Substitutions in a minibinder against a YybH family protein

The target is a YybH family protein from Actinomycetes.

Target sequence: MSGVTDPATLPGVFADAFNSGDPAAVERLFEPGAVFVTEPGHLVSGAGRRQATGDFLRLGVPIAITLRHSYVSDDIALLIGDFVIAGTGPGGDPVHIEGTATDVARRGADGCWRYVIDNPPGTDR

Starting minibinder, 88 residues: MSRRRRFSDFAVAYLALIMRRAIEAARSGEKNPYYEARYAAMTDAEIERFERFSEAYKNRRNQRRVVRRNERFLARMARKFREIEDRQ

This is the structural model for those sequences.
């Protein structure tokens, strides 16, 4: 098990874990207390966050993430990435979800970077 | 917790995903308390409304118009699901 030591690589590692369909691989990239913004002004944590992340993973449709910016100060990173979840979902239905996320990661005592805020709405209002 | 009249694109996609998964889980007999709770919160009429919405929403050319036409419905569903989440 390798951890993420360069926060700029975290979105790519997340995409790989997401696309593998392995919930545990995805969850290892989040702090236990991490939050997921589901709409502007609203977030979930704990079991709700894990279920929400799992819902997207269980679509079975791949995510592609292009890191736009990575801003790092000490143990805190702001990661701005363009994402697309697109393909054929359950029942053959087309799926297309895209946006620009503004995420926050933190370096833990073990030297590994993990998401603490997953904000796919980005700057949406 | 604020209520919004206009939905962001991601928020609509997320809400649509949750409704679809809850309906699919119920119809397939999948045992999942998260989906079961959300399915139970939807009336038959709301499920039928979602199915019409979902079919129209798949067409990217029409997505913004479809969302505007359904804002009250989407707001109601989002509120129901937030209330379930708040009880967890």
């Amino acid at each position: 098990m390798s951890g993420v030591t360069d926060p700029a690589t975290l979105p790519g590692v997340f995409a790989d874990a997401f696309n593998s369909g392995d919930p545990a691989a995805v969850e290892r990239l989040f702090e236990p207390g991490a939050v997921f913004v589901t709409e502007p002004g609203h977030l979930v944590s704990g079991a709700g966050r894990r279920q929400a992340t799992g819902d997207f993973l269980r679509l079975g449709v791949p995510i592609a993430i292009t890191l736009r910016h990575s801003y790092v100060s000490d143990d805190i990173a702001l990661l701005i990435g363009d994402f697309v979840i697109a393909g054929t979902g359950p029942g053959g239905d087309p799926v297309h979800i895209e946006g620009t996320a503004t995420d926050v990661a933190r370096r833990g005592a073990d030297g590994c970077w993990r998401y603490v805020i997953d904000n796919p709405p980005g700057t949406d209002r | 917790m604020s209520r919004r009249r206009r939905f962001s694109d991601f928020a609509v996609a997320y809400l649509a995903l949750i409704m679809r998964r809850a309906i699919e889980a119920a119809r397939s007999g999948e045992k999942n308390p998260y989906y079961e709770a959300r399915y139970a919160a939807m009336t038959d009429a709301e499920i039928e409304r979602f199915e019409r919405f979902s079919e129209a929403y798949k067409n990217r050319r029409n997505q913004r118009r479809v969302v505007r036409r359904n804002e009250r419905f989407l707001a109601r569903m989002a509120r129901k699901f937030r209330e379930i989440e708040d009880r967890q």

All structures and binding changes here are computed predictions, not lab measurements.

The first variant combines A13H, Y35V and R82P in the binder and is strongly disfavored by the calculation. In the starting design, A13 on helix 1 rests against target I97, Y35 on helix 2 hydrogen bonds to target D55, and R82 on helix 4 forms a salt bridge with target E39. The variant has no reliable placement on the target. Valine cannot supply tyrosine's hydrogen bond, and proline removes a charge and tends to break helices, but the blame cannot be divided. The starting design remains the parent, the best design so far, on which the next variant is built.

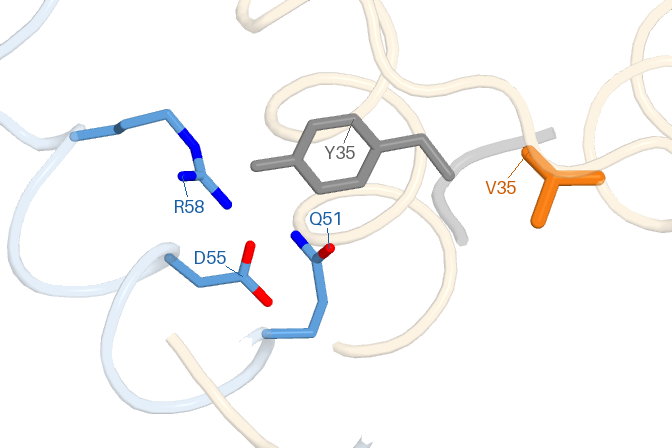
Y35V laid onto the parent's pose, with the old side chain gray, the new one orange, and target Q51, D55 and R58 blue. Dashes in these pictures mark polar contacts in a single prediction; some don't hold up in repeat predictions, and the text doesn't count them.

N32Y, alone in a binder loop, is expected to reduce affinity sharply. The asparagine only grazes target Q51, yet with tyrosine the binding mode becomes uncertain. So slight a contact does not explain the result. Perhaps the loop needs asparagine for its shape, or has no room for a ring.

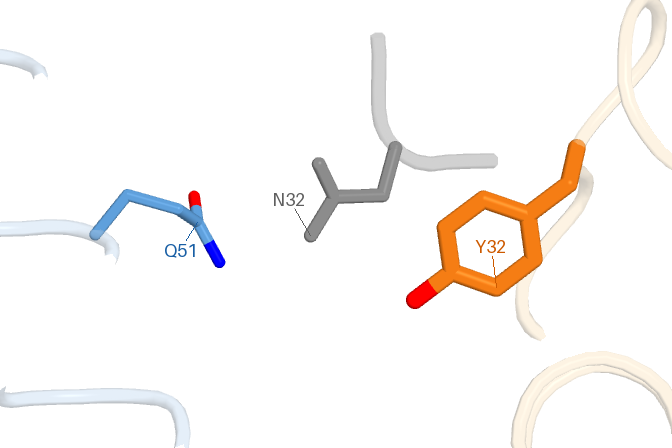
N32Y laid onto the parent's pose, beside target Q51.

Pairing N32E with R82K is predicted to be very harmful. No dependable pose emerges to show whether lysine, which keeps the positive charge, could replace arginine against target E39 and H42. Since changing binder N32 alone was already costly, N32E is a reasonable suspect, though this pair does not isolate it.

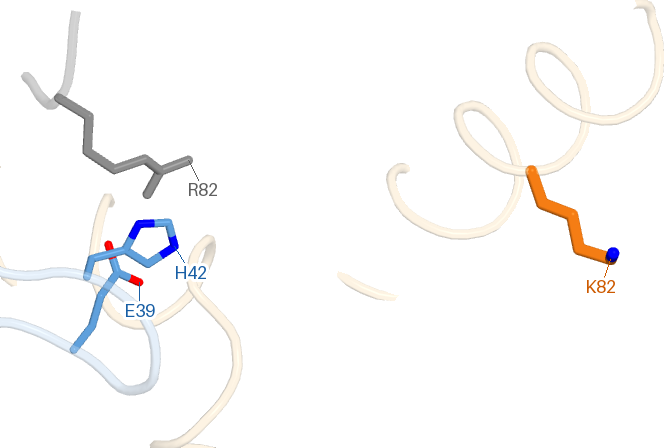
R82K overlaid on the parent's pose, with target E39 and H42.

R82Y by itself is expected to enhance affinity. This helix 4 position gives up its salt bridge to target E39, but the tyrosine lies against target E39 and H42 and adds a hydrogen bond to target T38. A broad ring with a polar tip apparently more than repays the lost ion pair. This variant becomes the parent.

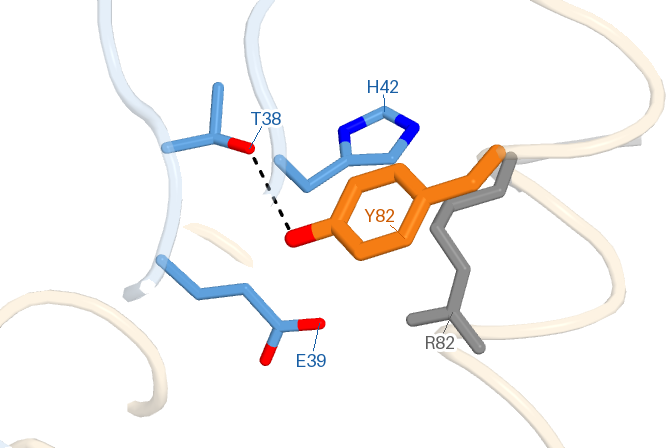
R82Y with target T38, E39 and H42.

Together, A13I, N32Q and Y35R are predicted to destabilize the complex severely. In the parent, binder A13 meets target I97, N32 brushes target Q51, and Y35 hydrogen bonds to target Q51 and D55. The variant cannot be placed with confidence. Isoleucine may crowd a spot suited to alanine, and flexible arginine may be a poor stand-in for the tyrosine ring, but the sensitive N32 changes too.

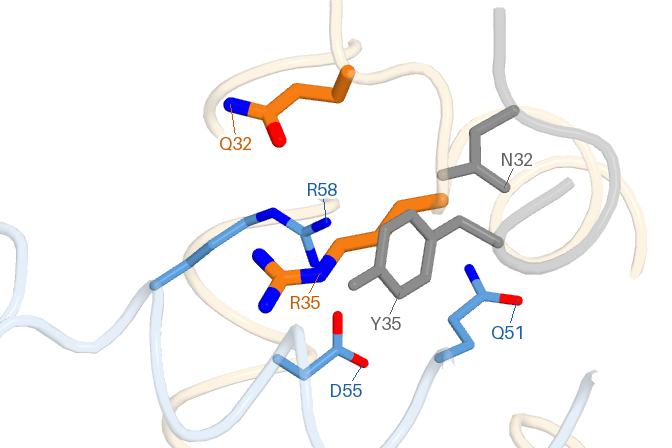
Y35R and N32Q near target Q51, D55 and R58.

R5K, in the loop at the binder's N terminus, is predicted to be harmless but no real help. Neither side chain keeps a lasting contact with the target, and the charge is the same, which fits a neutral result. The parent keeps R5.

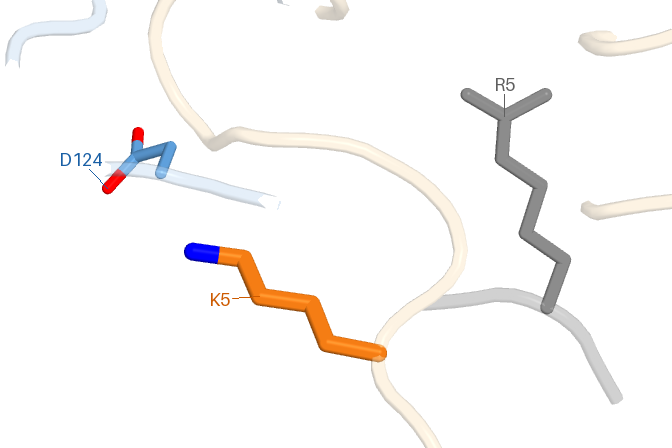
R5K near target D124, with the old binder laid onto the new pose.

The combination of S8N, A11P and Y14R is strongly disfavored by the calculation. In the parent, loop residue S8 hydrogen bonds to target D124, while on helix 1, A11 touches target E39 and Y14 nestles among target F36, T38, A52 and F56. The variant yields no trustworthy pose. Proline inside a helix and a charge in a largely nonpolar site are both plausible causes.

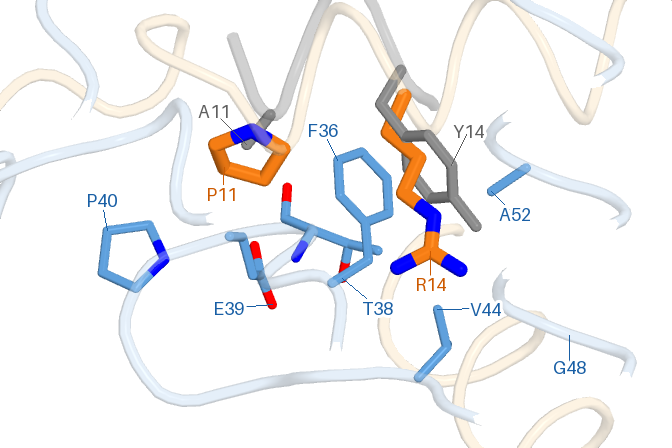
Y14R and A11P laid onto the parent's pose, with target residues including F36, T38, E39 and A52.

L17R, also on helix 1, is expected to reduce affinity greatly. Leucine lies across target D55, F56 and L59, whereas arginine keeps only L59. Farther away, binder S8 loses its packing against target P40 and D124, and binder A11 loses target E39. Despite the nearby acidic D55, this part of the target seems to want a hydrophobic side chain, and the distant losses suggest that the helix shifts.

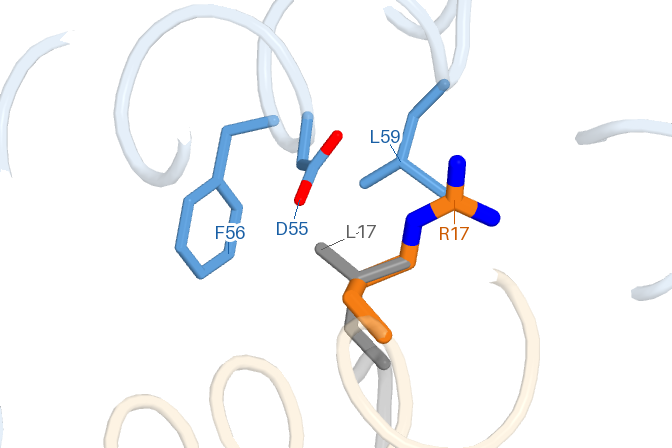
L17R with target D55, F56 and L59.

A variant carrying D9R, I18V and Y82R is predicted to stabilize the complex. On helix 1, D9 only skimmed target D124, but R9 forms a salt bridge with target E98. Binder V18 lightly touches target D55, where isoleucine had no persistent contact. Restoring R82 trades the hydrogen bond to target T38 for the original salt bridge with target E39, and binder E85 gains contact with target H42. Because Y82R undoes an earlier gain, the new ion pair at position 9 is an appealing explanation, but it is not separated from I18V. All three substitutions go into the new parent.

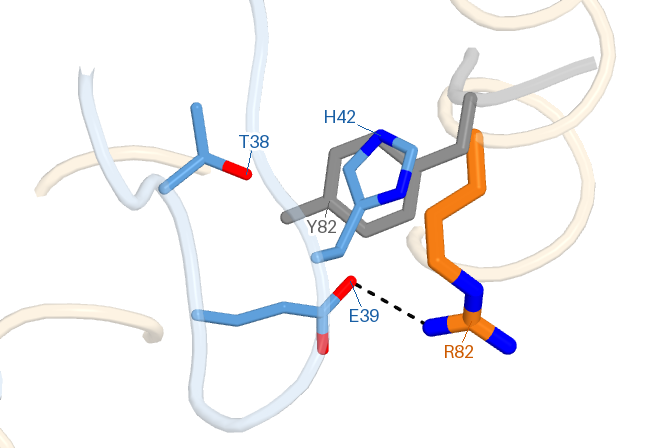
Y82R with target T38, E39 and H42.

R9N, Y14F and R82Q together are predicted to be harmful. The salt bridges to target E98 and E39 both disappear. Binder Q82 hydrogen bonds to target H42, but binder E85 loses its hold on that histidine. F14 keeps the same target neighbors as the tyrosine, so the lost charges look more responsible than the lost hydroxyl.

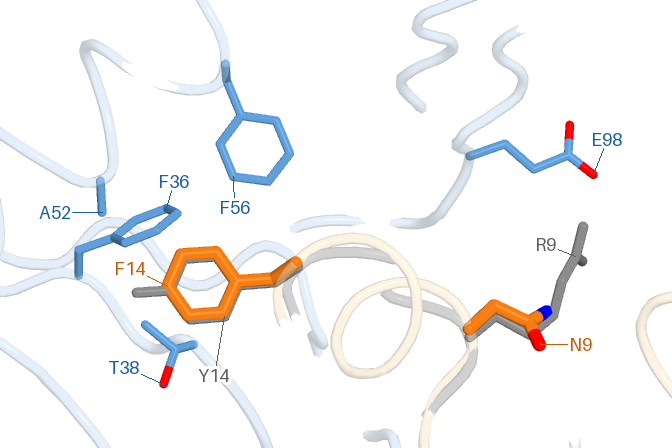
Y14F and R9N with target F36, T38, A52, F56 and E98.

F81L, on helix 4, is favored by the calculation. Neither residue makes a sustained contact with the target, and binder Y14 actually loses its contact with target A52, so the contacts do not explain the gain. Leucine might alter how the binder's own helices settle. F81L is carried forward.

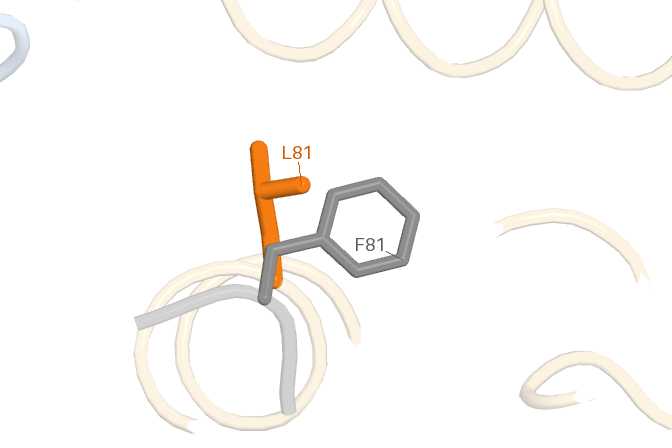
F81L in the binder, with no target residue near enough to draw.

F10N is expected to reduce affinity drastically. From helix 1, the phenylalanine reaches into a hydrophobic pocket formed by target F36, F56, F83, I97, P120 and P121. With asparagine there, the binder finds no convincing pose. As a single substitution, this is good evidence that F10 is an anchor, probably because a small polar amide cannot fill the pocket and is costly to bury.

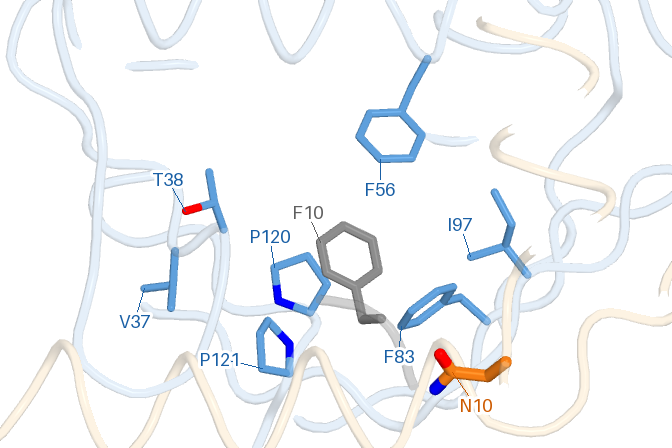
F10N laid onto the parent's pose, with target residues including F56, F83, I97, P120 and P121.

Combining Y14F, L17S and K58G is predicted to destabilize the complex greatly. The parent's Y14 and L17 both lean on target F56, and its K58, on helix 3, forms a salt bridge with target D93. The variant's placement is unresolved. Phenylalanine preserved the packing at position 14 earlier, so suspicion falls more on serine's loss of hydrophobic surface and glycine's loss of charge and helix stability.

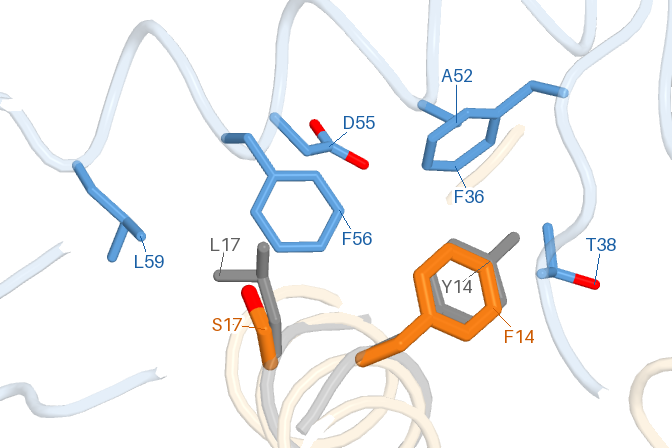
Y14F and L17S overlaid on the parent's pose, with target F36, T38, A52, D55, F56 and L59.

R9D with A78M is heavily disfavored by the calculation. Binder R9 had paired with target E98, while A78 on helix 4 only grazed target E39, and no reliable pose shows what replaces them. Aspartate would remove the salt bridge and could repel the glutamate. Still, the starting design docked with D9, so that may not be the whole story.

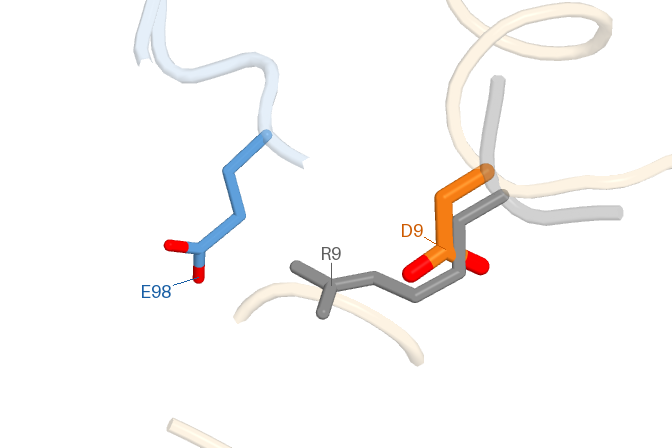
R9D beside target E98.

F10H plus R60M is predicted to be very harmful. Histidine still touches target F36, P120 and P121 but loses F56, F83 and I97. On helix 4, methionine stays against target H96 without arginine's hydrogen bond, and binder Y35 loses a hydrogen bond to target R58. Either substitution could contribute, but alongside F10N this suggests that a smaller, more polar ring is not enough for the pocket.

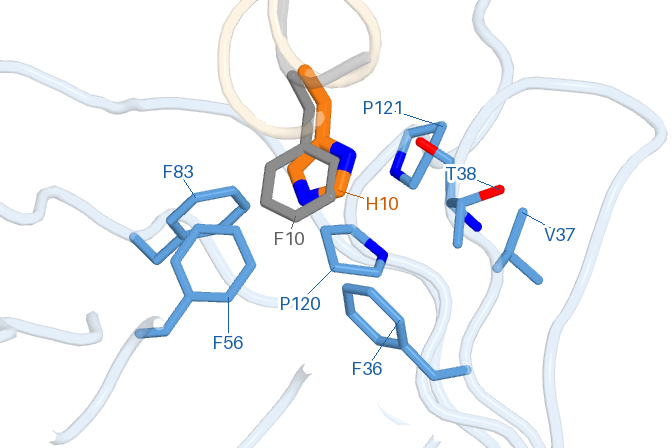
F10H among target residues including F36, F56, F83, P120 and P121.

R20Q, on helix 1, is expected to leave affinity about unchanged. Arginine makes only a glancing contact with target L59, and glutamine makes none that lasts. Binder K58 also slips off target P94, apparently at little cost. The substitution is not kept.

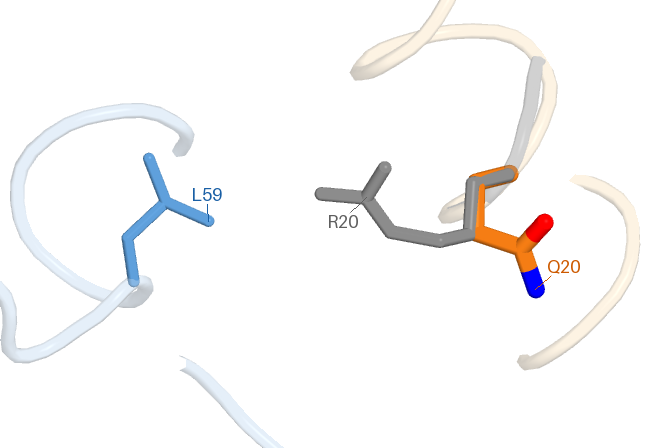
R20Q near target L59.

E71A and A78M, both on helix 4, are predicted to be helpful as a pair. Position 71 has no regular target contact before or after, and M78 merely brushes target E39, as alanine did. Elsewhere, binder Y14 regains target A52 and binder K58 loses target P94. These small shifts do not clearly explain the gain, and neither substitution can be credited alone. The result does show that M78 can be accommodated, which points toward R9D in the earlier pairing. Both substitutions are kept.

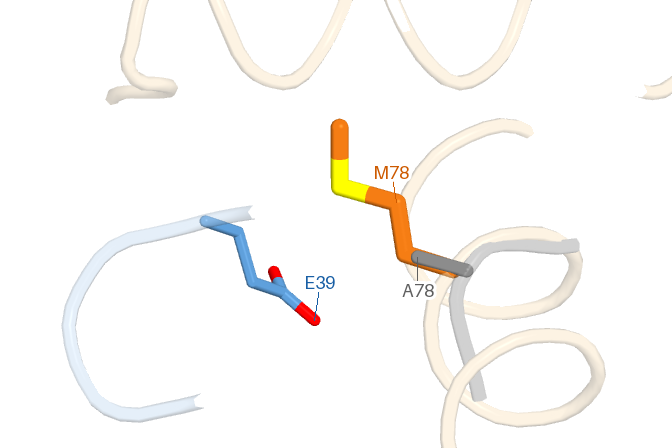
A78M beside target E39.

The variant that adds E71A and A78M is the best design overall, with a far better predicted interface than the start and a confidently modelled pose. It carries D9R, I18V, E71A, A78M and F81L, with position 82 back at its original arginine.

Final sequence: MSRRRRFSRFAVAYLALVMRRAIEAARSGEKNPYYEARYAAMTDAEIERFERFSEAYKNRRNQRRVVRRNARFLARMMRKLREIEDRQ

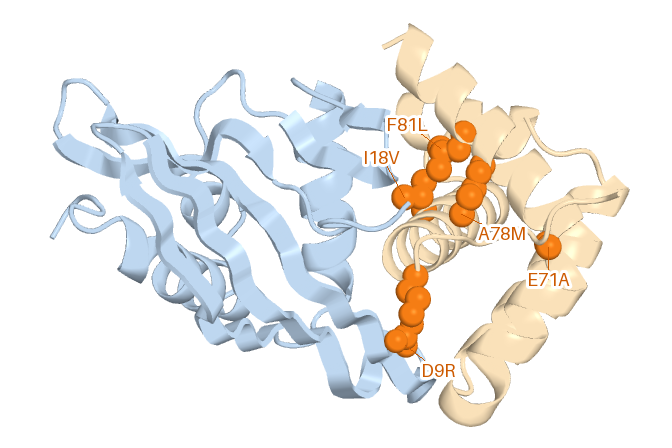
The whole final complex, with the target pale blue, the binder pale orange, and side chains that differ from the start as orange spheres.

Against this target, the predictions favor a hydrophobic face on binder helix 1. Position 10 wants a large nonpolar ring for the pocket around target F36, F56 and F83, and position 17 wants an aliphatic side chain such as leucine against target F56 and L59. Single substitutions support both. Between them, an aromatic residue at 14 and small residues at 11 and 13 fit the modelled interface, though that evidence comes from combined changes.

Around this core, the calculation favors positive side chains facing the target's acids: binder R9 with target E98, binder K58 with target D93, and binder R82 with target E39. Tyrosine is also an option at 82, where it outperformed arginine in the starting background. The favored design further keeps binder Y35 hydrogen bonded to target Q51, D55 and R58, binder S8 to target D124, and binder E85 to target H42, with binder R60 resting on target H96.

The predictions argue against polar or charged residues at binder positions 10 and 17, and against replacing N32 despite its faint contact. More tentatively, they disfavor prolines in the contacting helices and stripping away the salt bridges. They favor L81, and A71 together with M78, so helix 4 positions with little or no target contact are worth varying while the hydrophobic core is left intact.